# Editing a Nanobody Against a DinB-like Protein

The target was a bacterial DinB-like domain-containing protein.

Target sequence: MVPYTLAIELTPTTLRRLIDCVHADRYAEALEPDRFTLTEMVAHLADWEDLFLDRMRLAHEAPGSTVVVYDEGERAVEKHYSTRDLQHELDVFENRRRDTMDFLNGLSEEEWSKSFLHPQRGPLTIRDQVTMLLGHDLYHLEQASQYLR

Starting nanobody, numbered sequentially along the chain: QVQLVESGGGLVQAGGSLRLSCAASGRLSSLLAIGWFRQAQGKEREFVATIILSDGRTYYTNSVKGRFTISRDDATNTVYLQMNSLKPEDTAIYYCAAALAIGPDGSLLPNFVNYWGQGTQVTVSS

Modelled complex:
Amino acid sequence: MVPYTLAIELTPTTLRRLIDCVHADRYAEALEPDRFTLTEMVAHLADWEDLFLDRMRLAHEAPGSTVVVYDEGERAVEKHYSTRDLQHELDVFENRRRDTMDFLNGLSEEEWSKSFLHPQRGPLTIRDQVTMLLGHDLYHLEQASQYLR
Amino acid sequence: QVQLVESGGGLVQAGGSLRLSCAASGRLSSLLAIGWFRQAQGKEREFVATIILSDGRTYYTNSVKGRFTISRDDATNTVYLQMNSLKPEDTAIYYCAAALAIGPDGSLLPNFVNYWGQGTQVTVSS
Repeated sequence: MVPYTLAIELTPTTLRRLIDCVHADRYAEALEPDRFTLTEMVAHLADWEDLFLDRMRLAHEAPGSTVVVYDEGERAVEKHYSTRDLQHELDVFENRRRDTMDFLNGLSEEEWSKSFLHPQRGPLTIRDQVTMLLGHDLYHLEQASQYLR
Repeated sequence: QVQLVESGGGLVQAGGSLRLSCAASGRLSSLLAIGWFRQAQGKEREFVATIILSDGRTYYTNSVKGRFTISRDDATNTVYLQMNSLKPEDTAIYYCAAALAIGPDGSLLPNFVNYWGQGTQVTVSS
């Protein structure tokens, strides 16, 4: 449990270090036709942080509650990721991850097992959501690292 | 995003009826449910009723079961609350609410409501 929270707490710092090595004229560059640009990826991280935290808060307050499922691509268009300011979205992501850490650090051992209902995946505990968040962070850190070349 | 506009409130004698309307507009496809809350003076907002948008299932708080009916008209994106056999304790501001999540008992949770209407006053005189 503790190792997961320590790891995800560091993601915003790692991401900022990677982005500091990328020229700003590349922020809107798509490395592949159907992939997020760096700006869109950072906006995605900021946007979905609130969604993940809302799901965990719901599991905590009302275990067994059902959440909505979003299509990642449709959400990106709806929320206008392509027109965002990358540095602003990075600040948003850092602040929202801080809110997530505050929430998680307040949980008792038993509360980590509280769950919400995903319509397709079934019950997911707060612990499951944090494990998935760790994988989600690593996936997007790898995407950002491709801009170092 | 989503806008909710209530209408139909007013003054009615005990035993009477009112129908509240909630006109919903905007990006409705992401919502799981629309419902009603009410707030009597000096009290917290109280869940009243839910309708699930995908299949039309309905849920009610115990104090209104058998008296209130929630329904919707998909053609106009309007949700209705038919309130029959009204009692003085039903006096409150009634709020339309839209949510991306529903509780395990079908209720909406006020801290997790994503969109609120402006509210409409219902006053039931004895």

All structures and binding effects described here were predicted by computation, and none was measured.

## Mutant 1: L32N and L100I

The binder's L32, in CDR1, lay against target loop residues T66, V67 and V68. Its L100, in CDR3, packed against V68 and shared a backbone hydrogen bond with it. The pair L32N and L100I was a heavy loser in predicted binding, so the starting design remained the baseline.

The mutant had no reliable bound pose. Polar asparagine may have been a poor match for the surface that leucine had covered, although the edits were not separated.

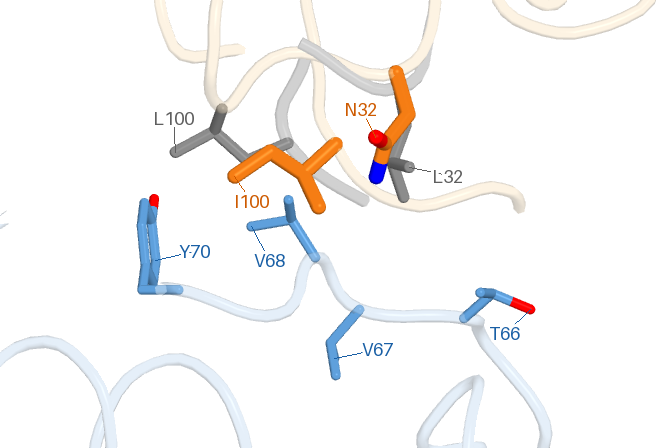
L32N and L100I overlaid on the baseline pose near target T66, V67, V68 and Y70, with old side chains gray, new ones orange and target residues blue. Here and below, any dashes link polar atoms that lie close in one sampled model; the text counts only contacts that most of the models share.

## Mutant 2: I102S and L109E

In the binder's CDR3, I102 met target T66 through packing and a backbone hydrogen bond, while L109 rested on target A62. Grafting I102S and L109E onto the baseline greatly loosened its predicted grip, and both were discarded.

No dependable complex emerged. Replacing two hydrophobic side chains with a small polar one and a charged one probably sacrificed nonpolar packing.

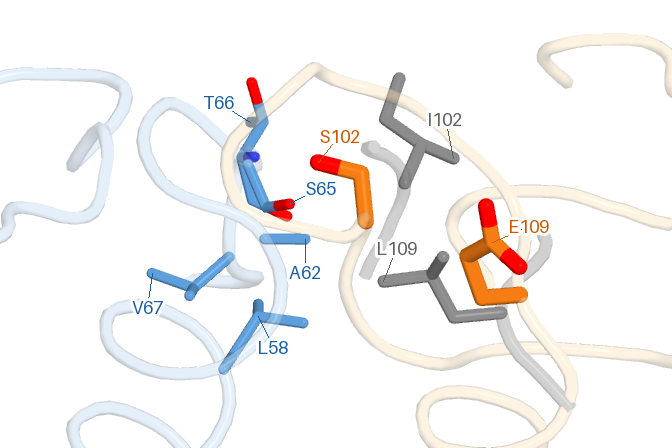
I102S and L109E overlaid on the baseline pose near target L58, A62 and T66.

## Mutant 3: R27H

The binder's R27, in CDR1, formed a salt bridge with E78 on a target helix. The edit R27H kept predicted affinity about the same, and the baseline stood.

Histidine only grazed E78. The salt bridge apparently contributed little, as often happens when water competes for the charged groups.

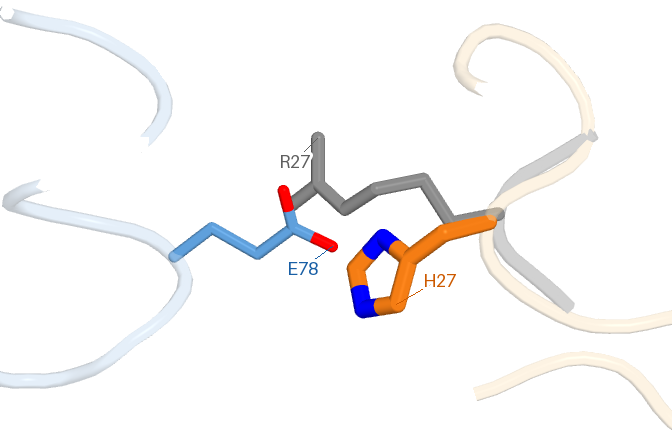
R27H beside target E78.

## Mutant 4: S30F and F112N

The binder's S30, in CDR1, brushed target V68 and Y70, while its F112, in CDR3, lay across target helix residues R57, L58 and E61. When S30F and F112N were put into the binder, predicted affinity fell sharply. Neither was kept.

The mutant could not be placed with confidence. Losing the aromatic ring against the helix was a plausible cause, but the added bulk at position 30 could also have contributed.

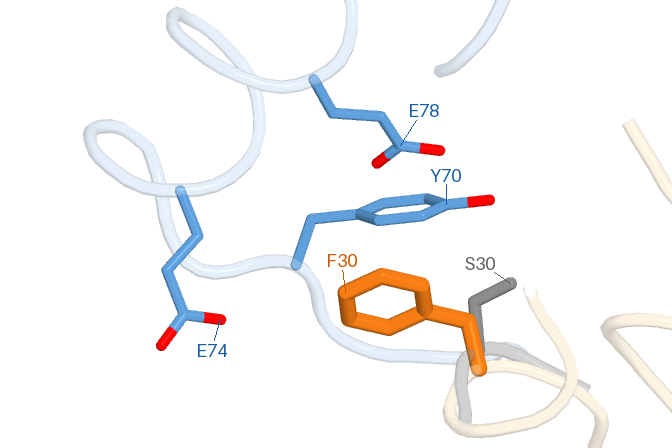
S30F overlaid on the baseline pose near target Y70, E74 and E78.

## Mutant 5: S30G

This edit removed the side chain of the binder's S30, which lightly touched target V68 and Y70. With S30G, the binder was predicted to hold the target about as firmly, and the baseline was unchanged.

Glycine retained a faint contact with V68, and the serine hydroxyl seemed to have been dispensable.

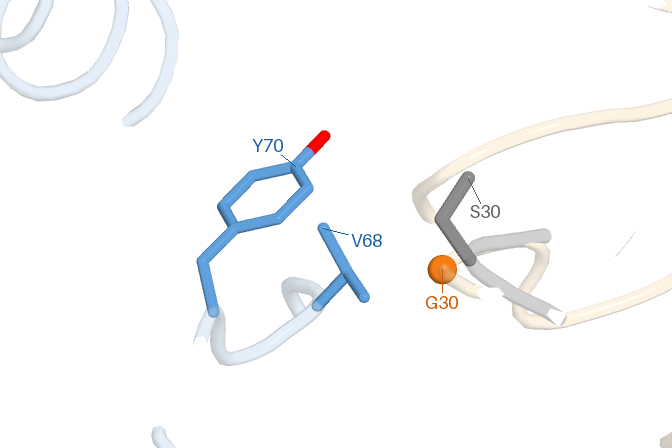
S30G beside target V68 and Y70.

## Mutant 6: S30G and P110E

The binder's S30 skimmed target V68 and Y70, whereas its P110, in CDR3, made no lasting target contact. Together, S30G and P110E were roughly neutral for predicted binding and were not adopted.

Glycine skimmed the same residues, and glutamate found no steady partner. The new charge was probably tolerated because it lay outside the contact surface.

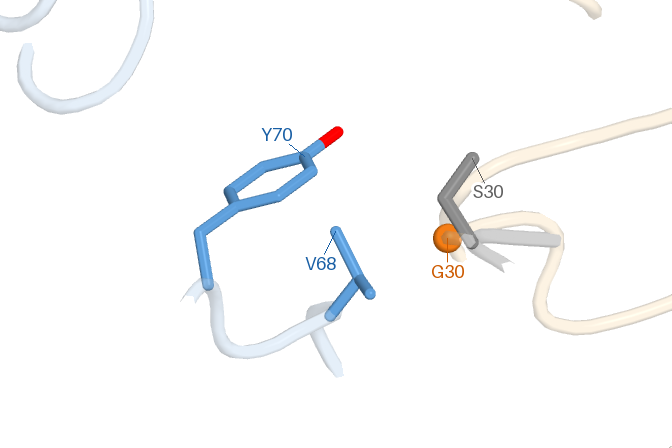
S30G in the double mutant, with target V68 and Y70.

## Mutant 7: L32Y and A101G

The binder's L32 covered target T66, V67 and V68, and its A101, in CDR3, sat against target L58. Grafting L32Y and A101G onto the baseline severely weakened its modelled grip, so the pair was dropped.

No trustworthy pose was found. Tyrosine may have brought a hydroxyl into an unsuitable setting, while glycine removed a packing methyl group and may have made CDR3 more flexible.

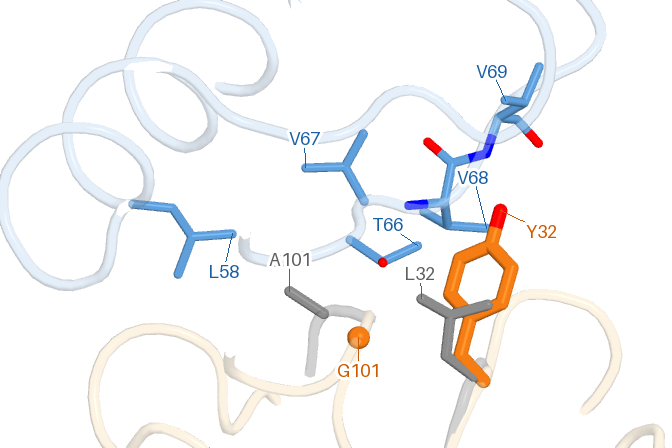
L32Y and A101G overlaid on the baseline pose near target L58 and T66 through V69.

## Mutant 8: P104S

The binder's P104, in CDR3, rested on G64 in the target loop. The effect of P104S was to lower predicted affinity, and proline was retained.

Serine made only glancing contacts with target P63, G64 and S65. Because glycine has no side chain, a proline ring can lie close against its backbone. Serine probably gave up that fit, along with some of the stiffness that proline lends a loop.

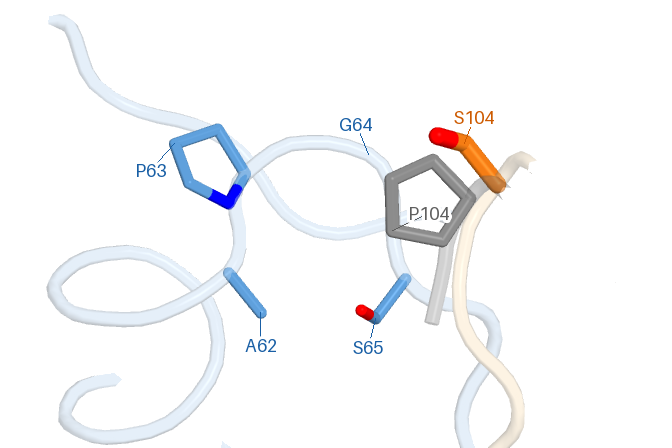
P104S beside target A62, P63, G64 and S65.

## Mutant 9: L32F and L100I

The binder's L32 contacted target T66 through V68, and its L100 held V68 through packing and a backbone hydrogen bond. When L32F and L100I were introduced, predicted affinity held roughly steady, and the baseline stood.

Phenylalanine packed against T66 and V68 but no longer V67, and isoleucine preserved the contacts of L100. The binder's S30 also gained a backbone hydrogen bond to target Y70. Since L100I was tolerated here, L32N became the likelier cause of the loss in mutant 1.

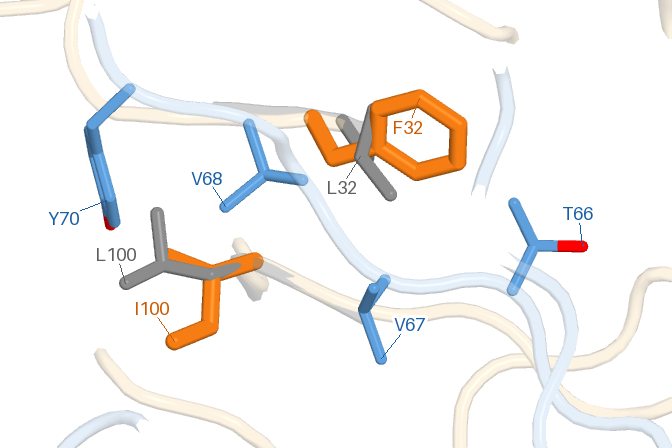
L32F and L100I with target T66, V67, V68 and Y70.

## Mutant 10: L32V and G103A

The binder's L32 spanned target T66 through V68, while its G103, in CDR3, just reached target S65. With L32V and G103A, the binder was predicted to hold the target far less firmly. Both were rejected.

The bound arrangement was uncertain. Valine may have been too short to replace leucine, or alanine may have hindered a backbone turn available to glycine.

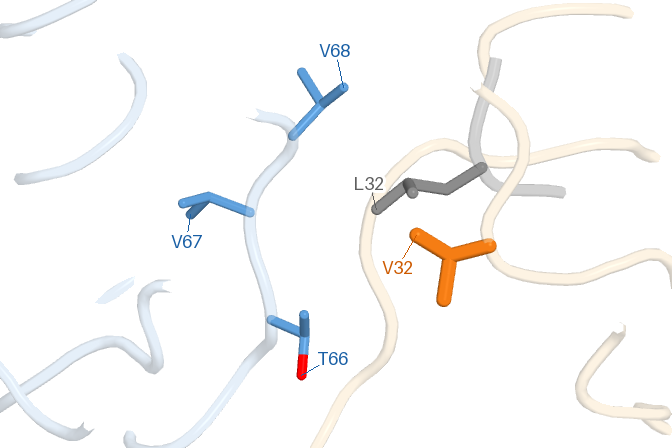
L32V beside target T66, V67 and V68.

## Mutant 11: L32W and I102T

The binder's L32 lay along target T66 through V68, and its I102 packed against T66, their backbones hydrogen bonded. The combination of L32W and I102T was a loser for predicted binding and was set aside.

Without a reliable pose, the cause remained open. Tryptophan could have crowded the target loop, and threonine offered less nonpolar surface than isoleucine.

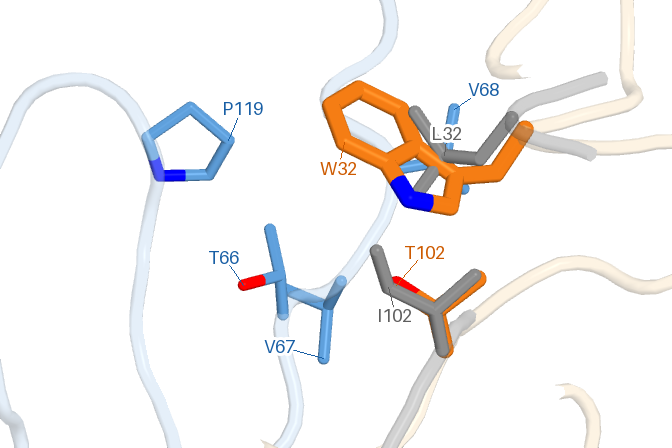
L32W and I102T with target T66, V67, V68 and P119.

## Mutant 12: S30F and L32P

Both edits fell in the binder's CDR1, where S30 grazed target V68 and Y70 and L32 covered target T66 through V68. Adding S30F and L32P to the baseline greatly loosened its predicted grip, and neither was carried forward.

No convincing pose resulted. Proline restricts the backbone and lacks an amide hydrogen, so it may have distorted CDR1. However, S30F had now appeared in two much weaker mutants and remained a suspect too.

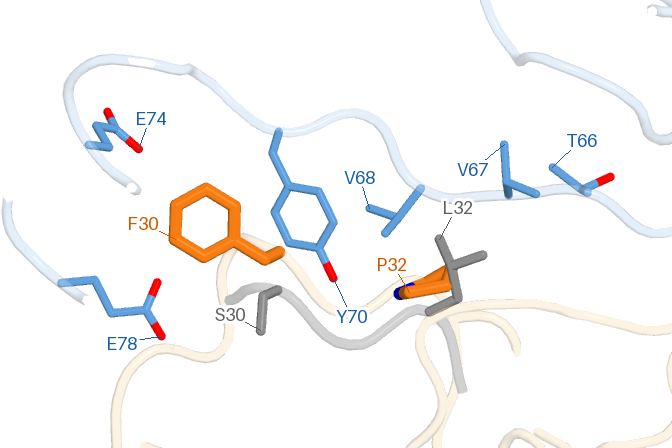
S30F and L32P with target T66 through V68, Y70, E74 and E78.

## Mutant 13: L32V and P104S

The binder's L32 and P104 met the same target loop, at T66 through V68 and at G64 respectively. The joint effect of L32V and P104S was to lower predicted affinity steeply, leaving the baseline in place.

The new contacts could not be assigned confidently. P104S had been unfavorable alone, and shortening residue 32 probably weakened a second hold on the loop.

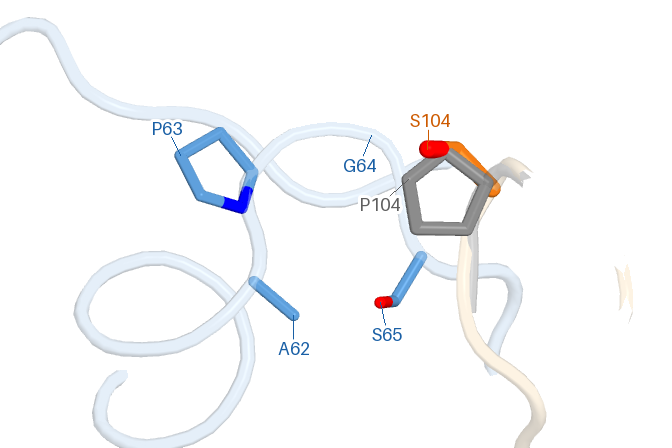
P104S overlaid on the baseline pose near target A62 through S65.

## Mutant 14: P104K and N111Y

In the binder's CDR3, P104 sat on target G64 and N111 lightly touched target E61. When P104K and N111Y were put into the binder, computed affinity fell a long way, and the pair was abandoned.

The mutant lacked a well-defined pose. Another loss on replacing P104 was consistent with a need for its compact ring, although the bulky tyrosine might have shared responsibility.

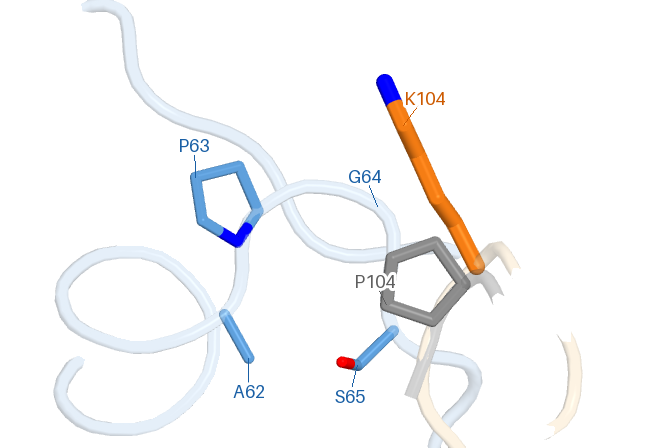
P104K beside target A62 through S65.

## Mutant 15: L109V

This edit shortened the binder's L109, the CDR3 residue resting on target A62. With L109V, the binder was predicted to hold the target more firmly, and this mutant became the baseline.

Valine packed against target L58 as well as A62, and the binder's N111 gained a hydrogen bond to target E61. The smaller side chain, still hydrophobic, probably let this part of CDR3 settle closer to the helix.

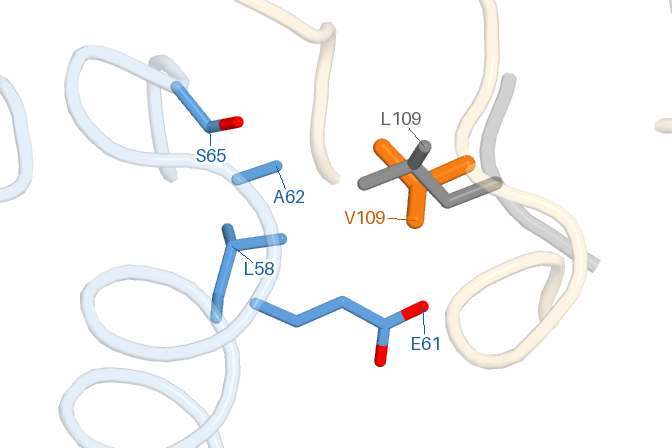
L109V with target L58, E61, A62 and S65.

## Mutant 16: R27H

In the new baseline, the binder's R27 both packed against target E78 and formed a salt bridge with it. R27H was about neutral for predicted binding and was not retained.

Histidine had no persistent target contact. As in mutant 3, the arginine's interactions appeared to bring little net benefit.

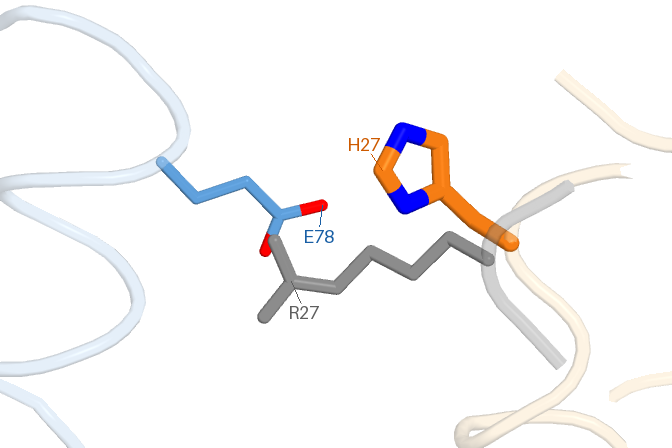
R27H shown with target E78.

## Mutant 17: R27H and S30N

The binder's R27 paired with target E78, while its S30 only brushed target V68. Grafting R27H and S30N onto the baseline improved its predicted grip, and both joined L109V in a new baseline.

Histidine again made no steady contact, but asparagine packed against target Y70. Because R27H alone had been neutral, the gain most likely came from S30N, at least in the presence of H27. Its longer polar side chain apparently reached the tyrosine better than serine had.

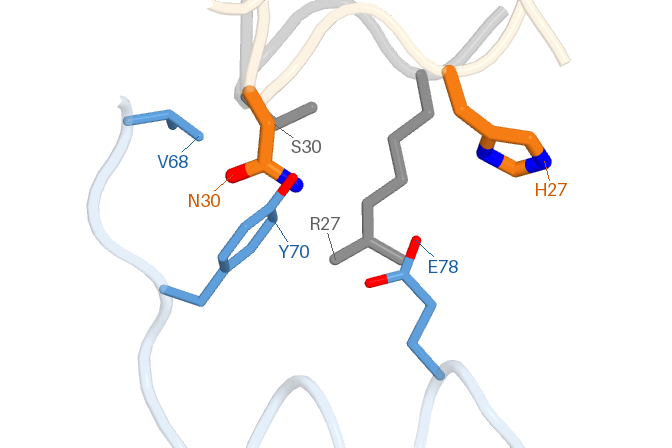
R27H and S30N with target V68, Y70 and E78.

## Mutant 18: L100P and I102Y

The binder's L100 packed against target V68 and shared a backbone hydrogen bond with it. In this baseline, its I102 held target T66 through a backbone hydrogen bond alone. Together, L100P and I102Y raised predicted affinity, and both were carried forward.

The backbone bonds survived, proline still packed against V68, and tyrosine added packing against T66. Elsewhere, the binder's P104 lost its packing against target S65, as did its V109 against target A62. Proline may have stiffened CDR3 in a suitable shape while tyrosine supplied a broader surface, but neither edit was tested alone.

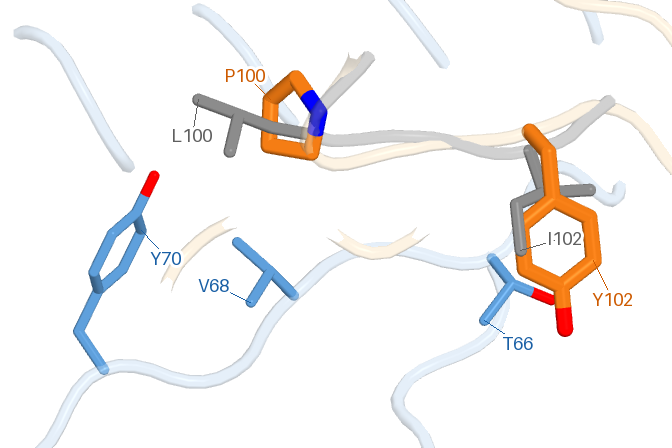
L100P and I102Y with target T66, V68 and Y70.

## The resulting design

The best design was mutant 18, which carried R27H, S30N, L100P, I102Y and L109V. It was predicted to bind far better than the starting nanobody, and its interface was modelled with confidence.

Final sequence: QVQLVESGGGLVQAGGSLRLSCAASGHLSNLLAIGWFRQAQGKEREFVATIILSDGRTYYTNSVKGRFTISRDDATNTVYLQMNSLKPEDTAIYYCAAAPAYGPDGSLVPNFVNYWGQGTQVTVSS

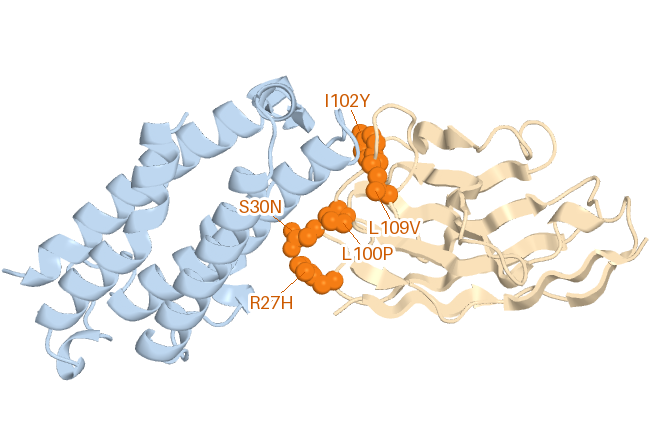
The whole final complex, with the target pale blue, the binder pale orange and side chains that differ from the start as orange spheres.

## What this target wants from a binder

The predictions favored a binder that followed the target loop from G64 to Y70. The binder's P100 and Y102 combined backbone hydrogen bonds with ring packing at target V68 and T66 respectively, and its P104 fitted against target G64. In CDR1, hydrophobic L32 covered target T66 through V68, with phenylalanine tolerated there alongside L100I. Polar N30 lay against target Y70 and, in the final design, hydrogen bonded to target E78.

At the neighboring helix, the predictions favored a compact hydrophobic residue at binder position 109, where valine finally met target L58 and E61. Beside it, the amide of the binder's N111 hydrogen bonded to E61, and its aromatic F112 covered target R57, L58 and E61. The salt bridge from binder position 27 appeared expendable, and position 110 accepted a charge.

The clearest edit to avoid was P104S, which lowered predicted binding by itself. The predictions also disfavored binders with asparagine, valine, proline, tyrosine or tryptophan at 32, small polar residues at 102, or the edits S30F, A101G, G103A, P104K, L109E, N111Y and F112N. Those warnings were less certain, because each came from mutants in which two edits were made together.